# Mutating a nanobody against a C_GCAxxG_C_C family protein

The nanobody covers a mostly helical surface on its target, a C_GCAxxG_C_C family protein from a Bacteroidales bacterium. Phenylalanines and leucines lie there among charged glutamate, lysine and arginine side chains. All structures and binding effects described here are computed, and none has been measured.

Target sequence: MNERVINKSKEYFNSGLGCAESVLLAITEAKNIQSELIPGIATGFCGGISRTNNMCGAVTGAIIAINLLYGRNKAGDPKEENFNKVQGFLEEFRKTFGTINCTELTGCDLSTESGREKFEVENINLKCTEFTGEATRIALEIIN

Starting nanobody: EVQLVESGGGLVQAGGSLRLSCVASGITLGDGPNAWYRQPPGNERDWVATILDDLTFYADSVKGRFTVSRDNAKNTLYLQMNSLEPEDTATYYCWDSRNKIWGQGTLVTVSS

Structure prediction before any mutation:
């Protein structure tokens, strides 16, 4: 069981990394994938893609992790296995929380000062910690 | 032998309340997310609420009216539904994420 990896993703998030960075770093460490590009390739996906009210960063971080194991490097290589795994991840995450959109998950419009203030005042990071952990769990089930 | 069984559905007038129960057997609730879904007549199954650890999450359409809870000693998930509206008419399903199983559903009909 990958409970240690799930807990590491939550620890990374609570230490100040974004949700996408945290999911990616925890999974890649567990899979012994080392790169100076990790977790930095995930930074812009944090905050619902840089506070633009888009996909949850925990989700995009998990997609990057799946891509590192099942992605392609040449045009013409098959992409169907990767797409099937990503679709399965999205289906399961949506089953758990009803949506994959950051604003819908958090109730906060991070593009606005008032939305960012609401995020802090209402301790929405506690919910994002659980989105991070659950995204990590689902991705590990798919990667195994 | 592994199952989720919902109960507590029925006919209720608008403004009324119902409490749904979902009893698990063969598995333990609370080891991962547990959720309620509903399927309105002729529509797809929609997410309603989730409990994960001590945190609860709700669809916008039910916030402030519905409360999800779990009693680990009874291995039971609950959905308290208040201020019911005709739009809440649906078959309500229990979902356990860890074991990926659905209950059989319990029908809620809200009359206007």
């Amino acid at each position: 069981m990958n409970e240690r990896v799930i807990n590491k993703s939550k620890e990374y998030f609570n230490s100040g990394l974004g949700c996408a960075e945290s999911v990616l770093l925890a999974i890649t460490e567990a899979k012994n994938i080392q790169s100076e590009l990790i977790p930095g390739i995930a930074t812009g996906f944090c905050g619902g893609i840089s506070r633009t009210n888009n996909m949850c960063g925990a989700v995009t971080g998990a997609i990057i992790a799946i891509n590192l194991l099942y992605g392609r490097n040449k045009a013409g290589d098959p992409k169907e296995e990767n797409f099937n795994k990503v679709q399965g991840f999205l289906e399961e995450f949506r089953k758990t929380f009803g949506t994959i959109n950051c604003t819908e998950l958090t109730g906060c419009d991070l593009s606005t000062e008032s939305g960012r203030e609401k995020f802090e005042v209402e301790n929405i990071n506690l919910k994002c910690t659980e989105f991070t952990g659950e995204a990590t769990r689902i991705a590990l089930e798919i990667i195994n | 032998e592994v199952q989720l069984v919902e109960s507590g559905g029925g006919l209720v007038q608008a403004g009324g309340s119902l409490r749904l129960s979902c009893v698990a057997s063969g598995i333990t609730l609370g080891d991962g997310p547990n959720a309620w879904y509903r399927q309105p007549p002729g529509n797809e199954r929609d997410w309603v609420a989730t409990i994960l650890d001590d945190l609860t999450f709700y669809a916008d359409s039910v916030k402030g009216r519905f409360t999800v809870s779990r009693d680990n000693a009874k291995n039971t998930l609950y959905l308290q539904m208040n201020s019911l509206e005709p739009e809440d008419t649906a078959t309500y399903y229990c979902w356990d994420s860890r074991n990926k199983i659905w209950g059989q559903g319990t029908l809620v009909t809200v009359s206007s």

Numbering runs sequentially along each chain, without an antibody numbering scheme. The binder meets the target through its three variable loops, CDR1 to CDR3, and through framework residues Tyr37 and Trp47. Each step mutates the running best, which at first is the starting nanobody.

## Step 1: S97T

True or false: with S97T, the binder is predicted to bind less well than the running best.

Result: True, predicted binding is weaker, and Ser97 stays. This CDR3 serine only grazes the target's Glu92, Thr96 and Glu134. Threonine keeps the hydroxyl and adds a methyl, yet the variant cannot be placed reliably on the target. The position may have little room to spare.

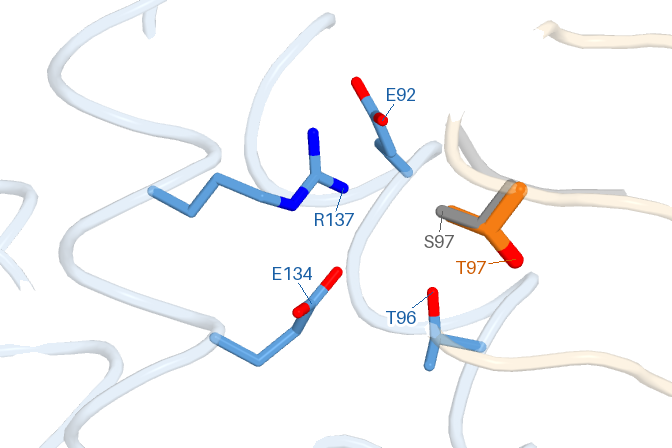
S97T beside the target's Glu92, Thr96, Glu134 and Arg137, with the old side chain gray, the new one orange and target residues blue. Only one of the repeated predictions is pictured each time, with dashes for its possible hydrogen bonds; a bond that most other predictions lack is treated as absent in the text.

## Step 2: K100Y

What does K100Y do to predicted binding?

Result: It weakens it, so the mutation is dropped. In CDR3, Lys100 forms a salt bridge with the target's Glu141. Neutral tyrosine cannot supply that charge pairing, which may be why the modelled complex becomes uncertain.

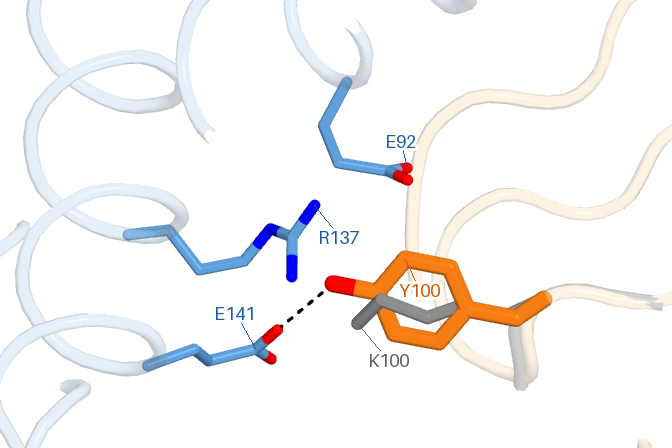
K100Y with the target's Glu92, Arg137 and Glu141.

## Step 3: W95H

Is predicted binding lost with W95H?

Result: Yes, it declines, and the running best is unchanged. The binder's Trp95, in CDR3, rests against the target's Lys95. Histidine's smaller, more polar ring probably covers the lysine's carbon chain less well, though no dependable binding arrangement emerges to show this.

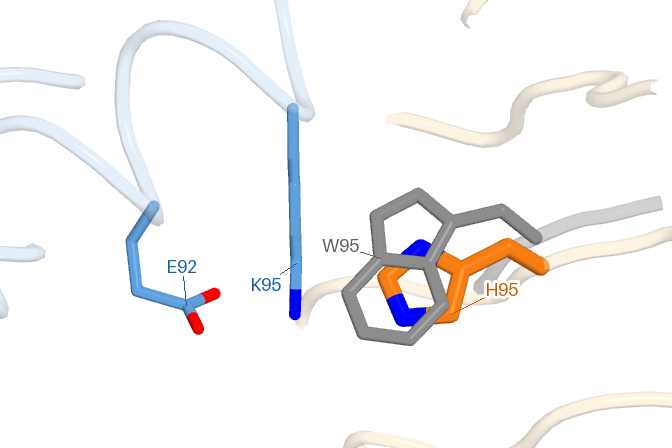
W95H with the target's Glu92 and Lys95.

## Step 4: S97Y

Is the S97Y variant expected to bind less well than the running best?

Result: Yes, far less well, and it is discarded. A large ring replaces the binder serine that lightly touches the target's Glu92, Thr96 and Glu134, leaving the binder's placement in doubt. Since threonine also fares poorly, crowding is a reasonable inference.

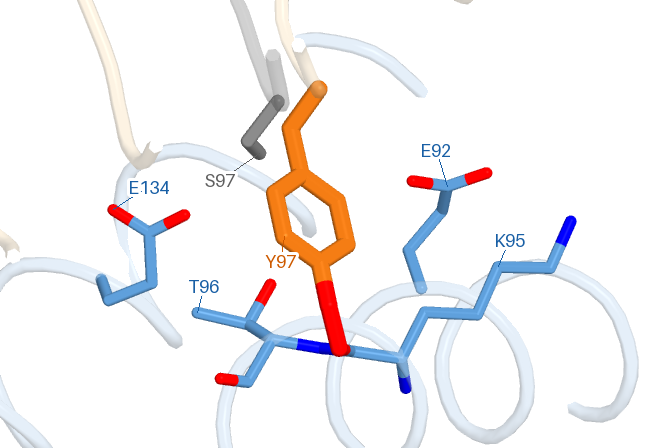
S97Y with the target's Glu92, Lys95, Thr96 and Glu134.

## Step 5: W95Y

What is the call on W95Y: keep, cut or indifferent?

Result: Indifferent; predicted binding is about flat, so Trp95 stays. Tyrosine preserves the contact with the target's Lys95 and adds a hydrogen bond to its Glu92. Elsewhere, the binder's Ser97 gains a hydrogen bond to target Thr96, and its Lys100 leans against target Glu92.

On the other side, the binder's Trp47 loses its hydrogen bond to the backbone of target Thr96, and its Arg98 comes close to the similarly charged target Arg137. Gains and losses seem to cancel.

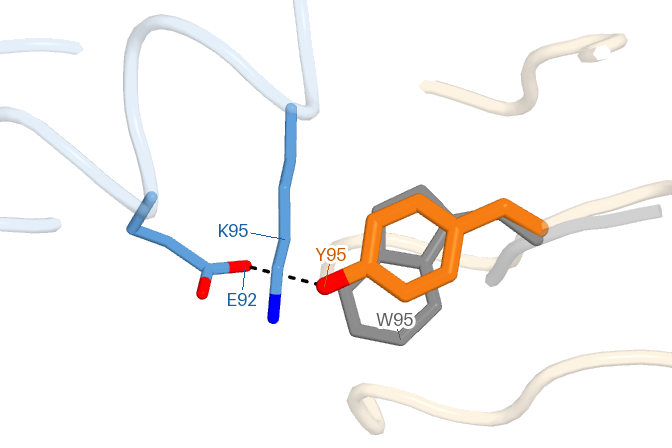
W95Y with the target's Glu92 and Lys95.

## Step 6: D31N

True or false: D31N leaves the binder with weaker predicted binding than the running best.

Result: False; it is predicted to bind about as well, and Asp31 is retained. Neither residue makes lasting contact from this CDR1 position, which may explain why removing the charge matters little. The binder's Ser97 gains a hydrogen bond to target Thr96, while its Trp47 loses the bond to that residue's backbone and its Leu55 leaves target Leu126.

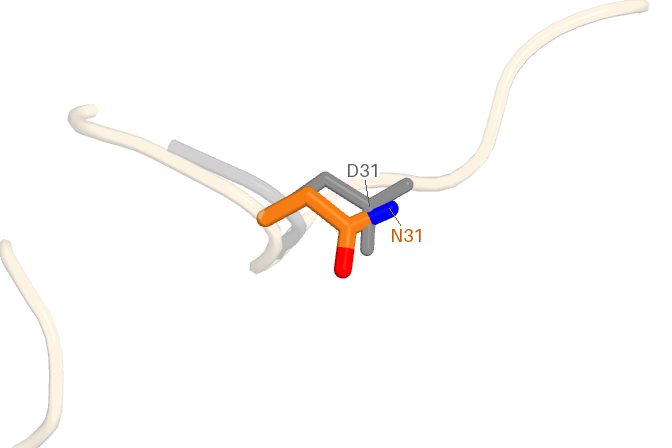
D31N, with no target residue near enough to draw.

## Step 7: P33V

How does P33V affect predicted binding?

Result: It weakens it greatly, and Pro33 stays. This CDR1 proline nestles against the target's Thr96 and Glu134, whereas the valine variant has no trustworthy fit. Valine is similar in size but branched, and lacks the ring that restrains the backbone, so shape or rigidity may matter.

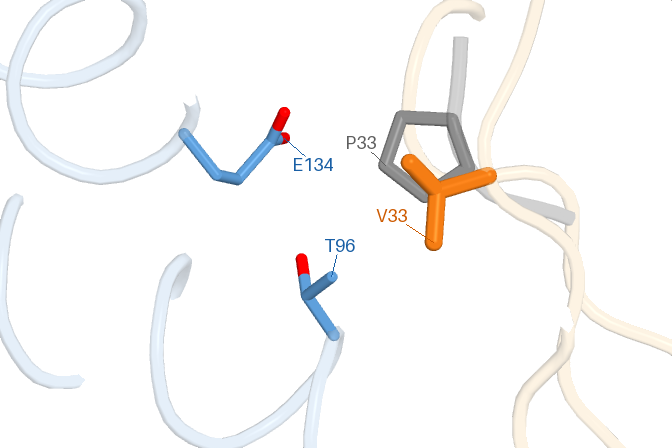
P33V with the target's Thr96 and Glu134.

## Step 8: T56L

Does T56L cost predicted binding?

Result: Yes, it declines, and the mutation is set aside. Thr56 in CDR2 only brushes the target's Lys127, yet with leucine the model cannot settle the binder's position. So faint a contact does not explain the loss.

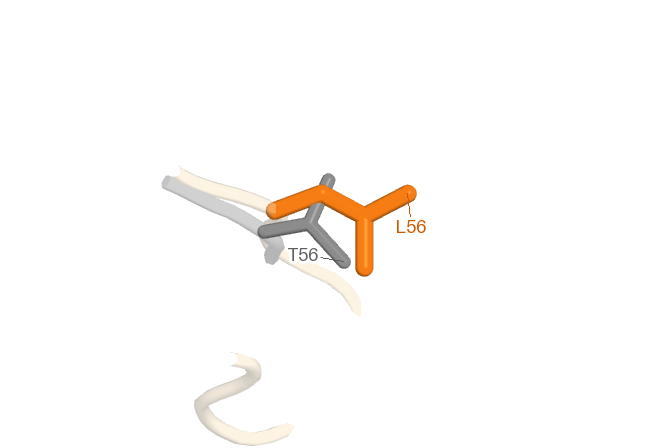
T56L, with no target residue close enough to appear.

## Step 9: P33I

Is the P33I variant predicted to bind less well than the running best?

Result: Yes, much less well, so it is not carried forward. Proline's fit against the target's Thr96 and Glu134 again gives way to an uncertain complex. Together with valine, isoleucine suggests that hydrophobic character cannot substitute for proline's compact ring.

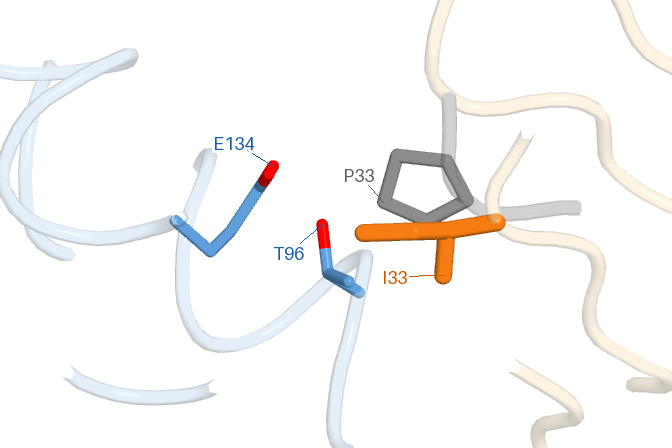
P33I with the target's Thr96 and Glu134.

## Step 10: W95K

Keep, cut or indifferent: where does W95K fall?

Result: Cut; predicted binding worsens sharply. The mutation removes the binder ring that lies against the target's Lys95 and brings in a positive charge that could repel it. No reliable placement is found. The variants here suggest a need for a broad aromatic face, which tryptophan and tyrosine supply better than histidine or lysine.

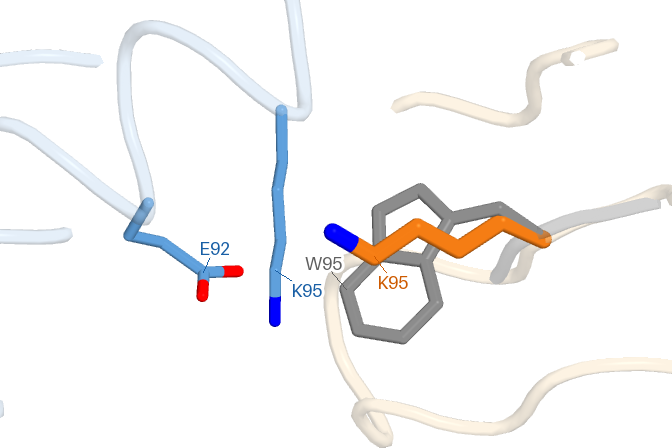
W95K laid onto the earlier design's pose, with the target's Glu92 and Lys95.

## Step 11: T50I

True or false: with T50I, predicted binding falls below that of the running best.

Result: True, far below, and Thr50 stays. This CDR2 threonine hydrogen-bonds to the backbone of the target's Thr96. Isoleucine is bulkier and has no hydroxyl, so a lost bond, crowding or both could account for the doubtful fit.

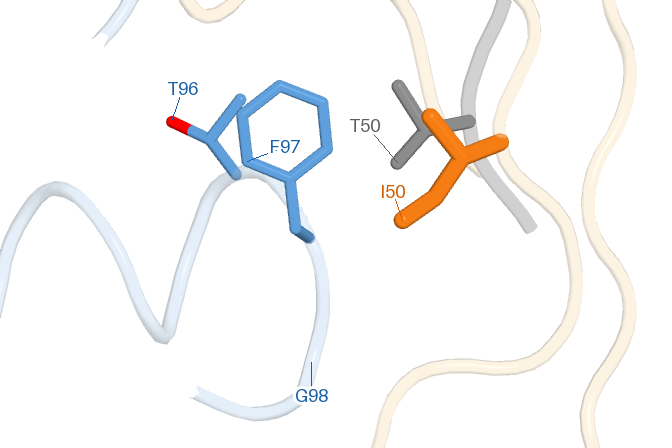
T50I with the target's Thr96, Phe97 and Gly98.

## Step 12: R98W

What does R98W do to predicted binding?

Result: It strengthens it, and this variant becomes the running best. Arg98 in CDR3 has no persistent partner on the target. Tryptophan hydrogen-bonds to the target's Glu134 and lies against its Arg137. The indole suits this pair, offering an NH to the acid and a flat face to the arginine, without a competing positive charge.

These gains apparently outweigh the loss of the binder's Trp47 bond to the target's Thr96 backbone and its Leu55 contact with target Leu126.

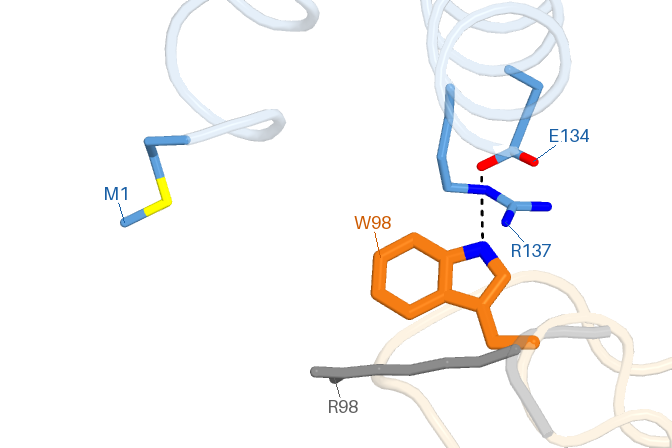
R98W with the target's Met1, Glu134 and Arg137.

## Step 13: F57Q

Is predicted binding lost with F57Q?

Result: Yes, it drops steeply, and the running best remains the R98W design. The binder's Phe57, in CDR2, presses against the target's Phe97, Lys127 and Phe131. Polar, flexible glutamine is probably a poor match for those rings and the lysine's carbon chain, and the predicted complex is unreliable.

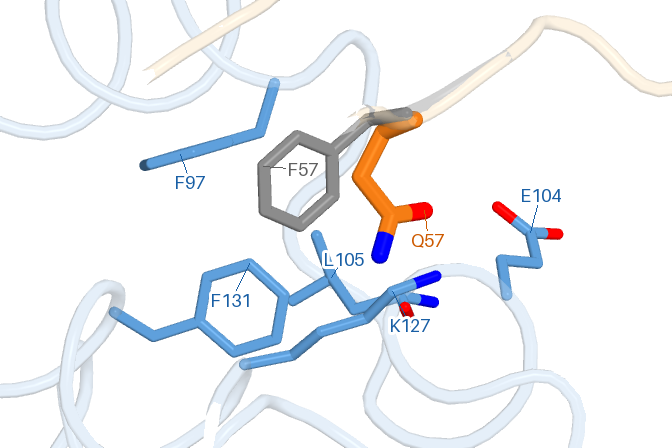
F57Q laid onto the earlier design's pose, with the target's Phe97, Glu104, Leu105, Lys127 and Phe131.

## Step 14: S97D

Is the S97D variant expected to bind less well than the running best?

Result: Yes, far less well, and it is rejected. The binder's Ser97 now skims the target's Thr96 and Arg137. Aspartate might seem a partner for that arginine, but no convincing arrangement appears. Like threonine and tyrosine, it is larger than serine, and its charge may also conflict with the target's nearby Glu92 and Glu134.

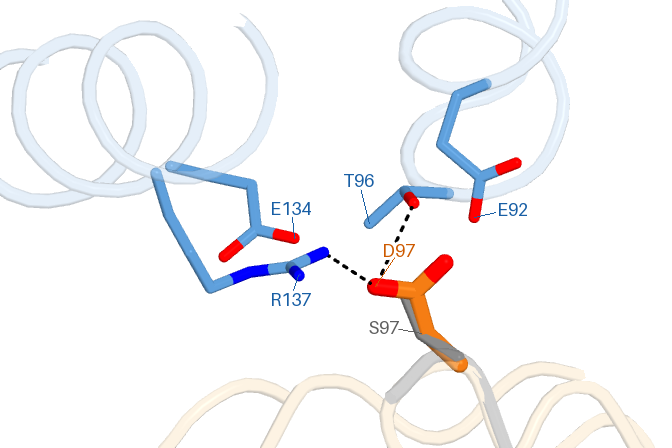
S97D with the target's Glu92, Thr96, Glu134 and Arg137.

## Step 15: D53E

What is the call on D53E: keep, cut or indifferent?

Result: Keep; predicted binding improves, and D53E joins R98W in the running best. Asp53 in CDR2 sits close to the target's Glu130, negative beside negative. Glutamate keeps the charge but lies against Glu130, and its extra methylene may give the carboxylate more freedom to turn away. The gain comes even though the binder's Lys100 moves near the positively charged target Arg137.

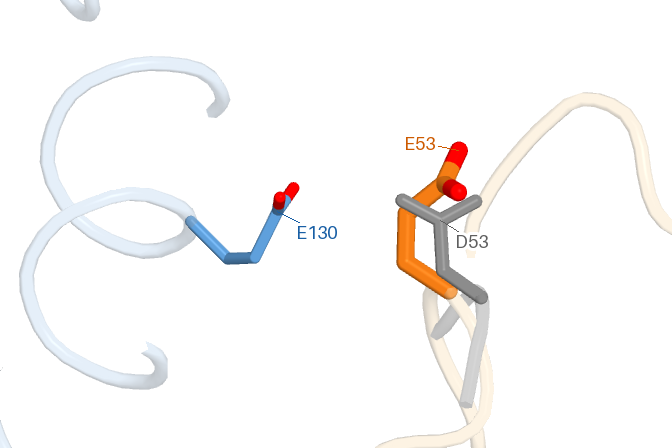
D53E with the target's Glu130.

## Step 16: F57A

True or false: with F57A, the binder is predicted to bind less well than the running best.

Result: True, by a wide margin, so Phe57 is retained. Alanine removes the ring that meets the target's Phe97, Lys127 and Phe131, and the binder's position becomes unclear. Because alanine is nonpolar, polarity alone is unlikely to explain both this and the glutamine result; the missing ring fits both.

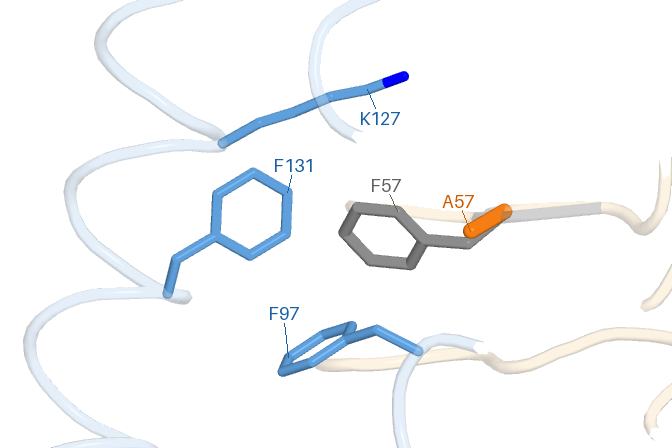
F57A laid onto the earlier design's pose, with the target's Phe97, Lys127 and Phe131.

## Step 17: F57W

What effect does F57W have on predicted binding?

Result: It strengthens it greatly, and the variant becomes the running best. Tryptophan maintains phenylalanine's contacts with the target's Phe97, Lys127 and Phe131 and adds a hydrogen bond to the backbone of its Leu105. Next door, the backbone of the binder's Thr56 gains a hydrogen bond to target Lys127. The indole seems to supply the aromatic surface that glutamine and alanine lack, plus a donor that phenylalanine lacks.

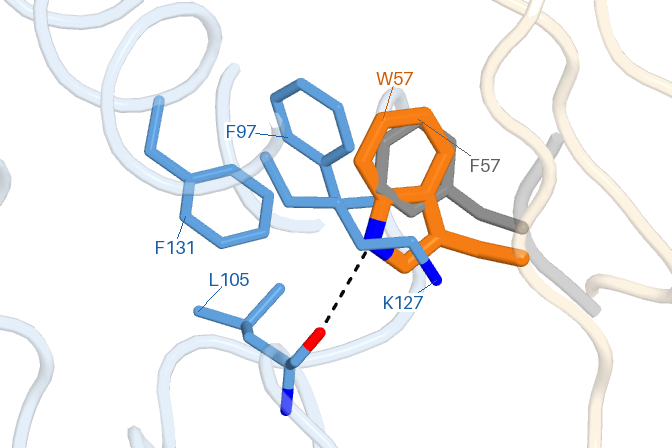
F57W with the target's Phe97, Leu105, Lys127 and Phe131.

## The design with D53E, F57W and R98W

The best design overall carries these three mutations. It is predicted to bind far better than the starting nanobody, and its interface is modelled with confidence.

Final nanobody: EVQLVESGGGLVQAGGSLRLSCVASGITLGDGPNAWYRQPPGNERDWVATILEDLTWYADSVKGRFTVSRDNAKNTLYLQMNSLEPEDTATYYCWDSWNKIWGQGTLVTVSS

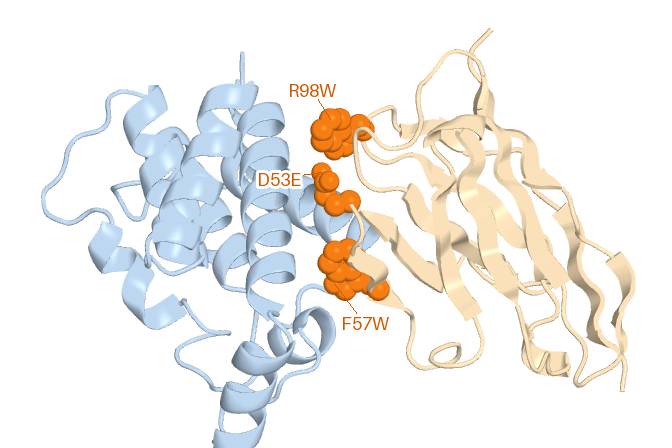
The whole final complex, with the target pale blue, the binder pale orange and the side chains that differ from the start as orange spheres.

## What this target wants from a binder

The predictions favor aromatic side chains at three binder positions. Tryptophan does best at 57, against the target's Phe97, Lys127 and Phe131, and helps at 98, beside its Glu134 and Arg137. At 95, either tryptophan or tyrosine suits the target's Lys95.

Around the target's Thr96, they favor the binder's compact Pro33 and the small hydroxyl side chains of Thr50 and Ser97, both hydrogen-bonded to it in the final model. The binder's Lys100 supplies a positive charge for target Glu92 and Glu141. Glutamate is preferred to aspartate at binder position 53, although it still lies near the like charge of target Glu130. The binder's Tyr37, Trp47, Leu52 and Leu55 also line the interface, but their importance is untested.

The predictions argue against removing the ring at binder position 57, putting histidine or lysine at 95, enlarging Ser97, or replacing Pro33, Thr50 or Thr56 with branched hydrophobic residues. They also disfavor trading the charge of Lys100 for a tyrosine ring.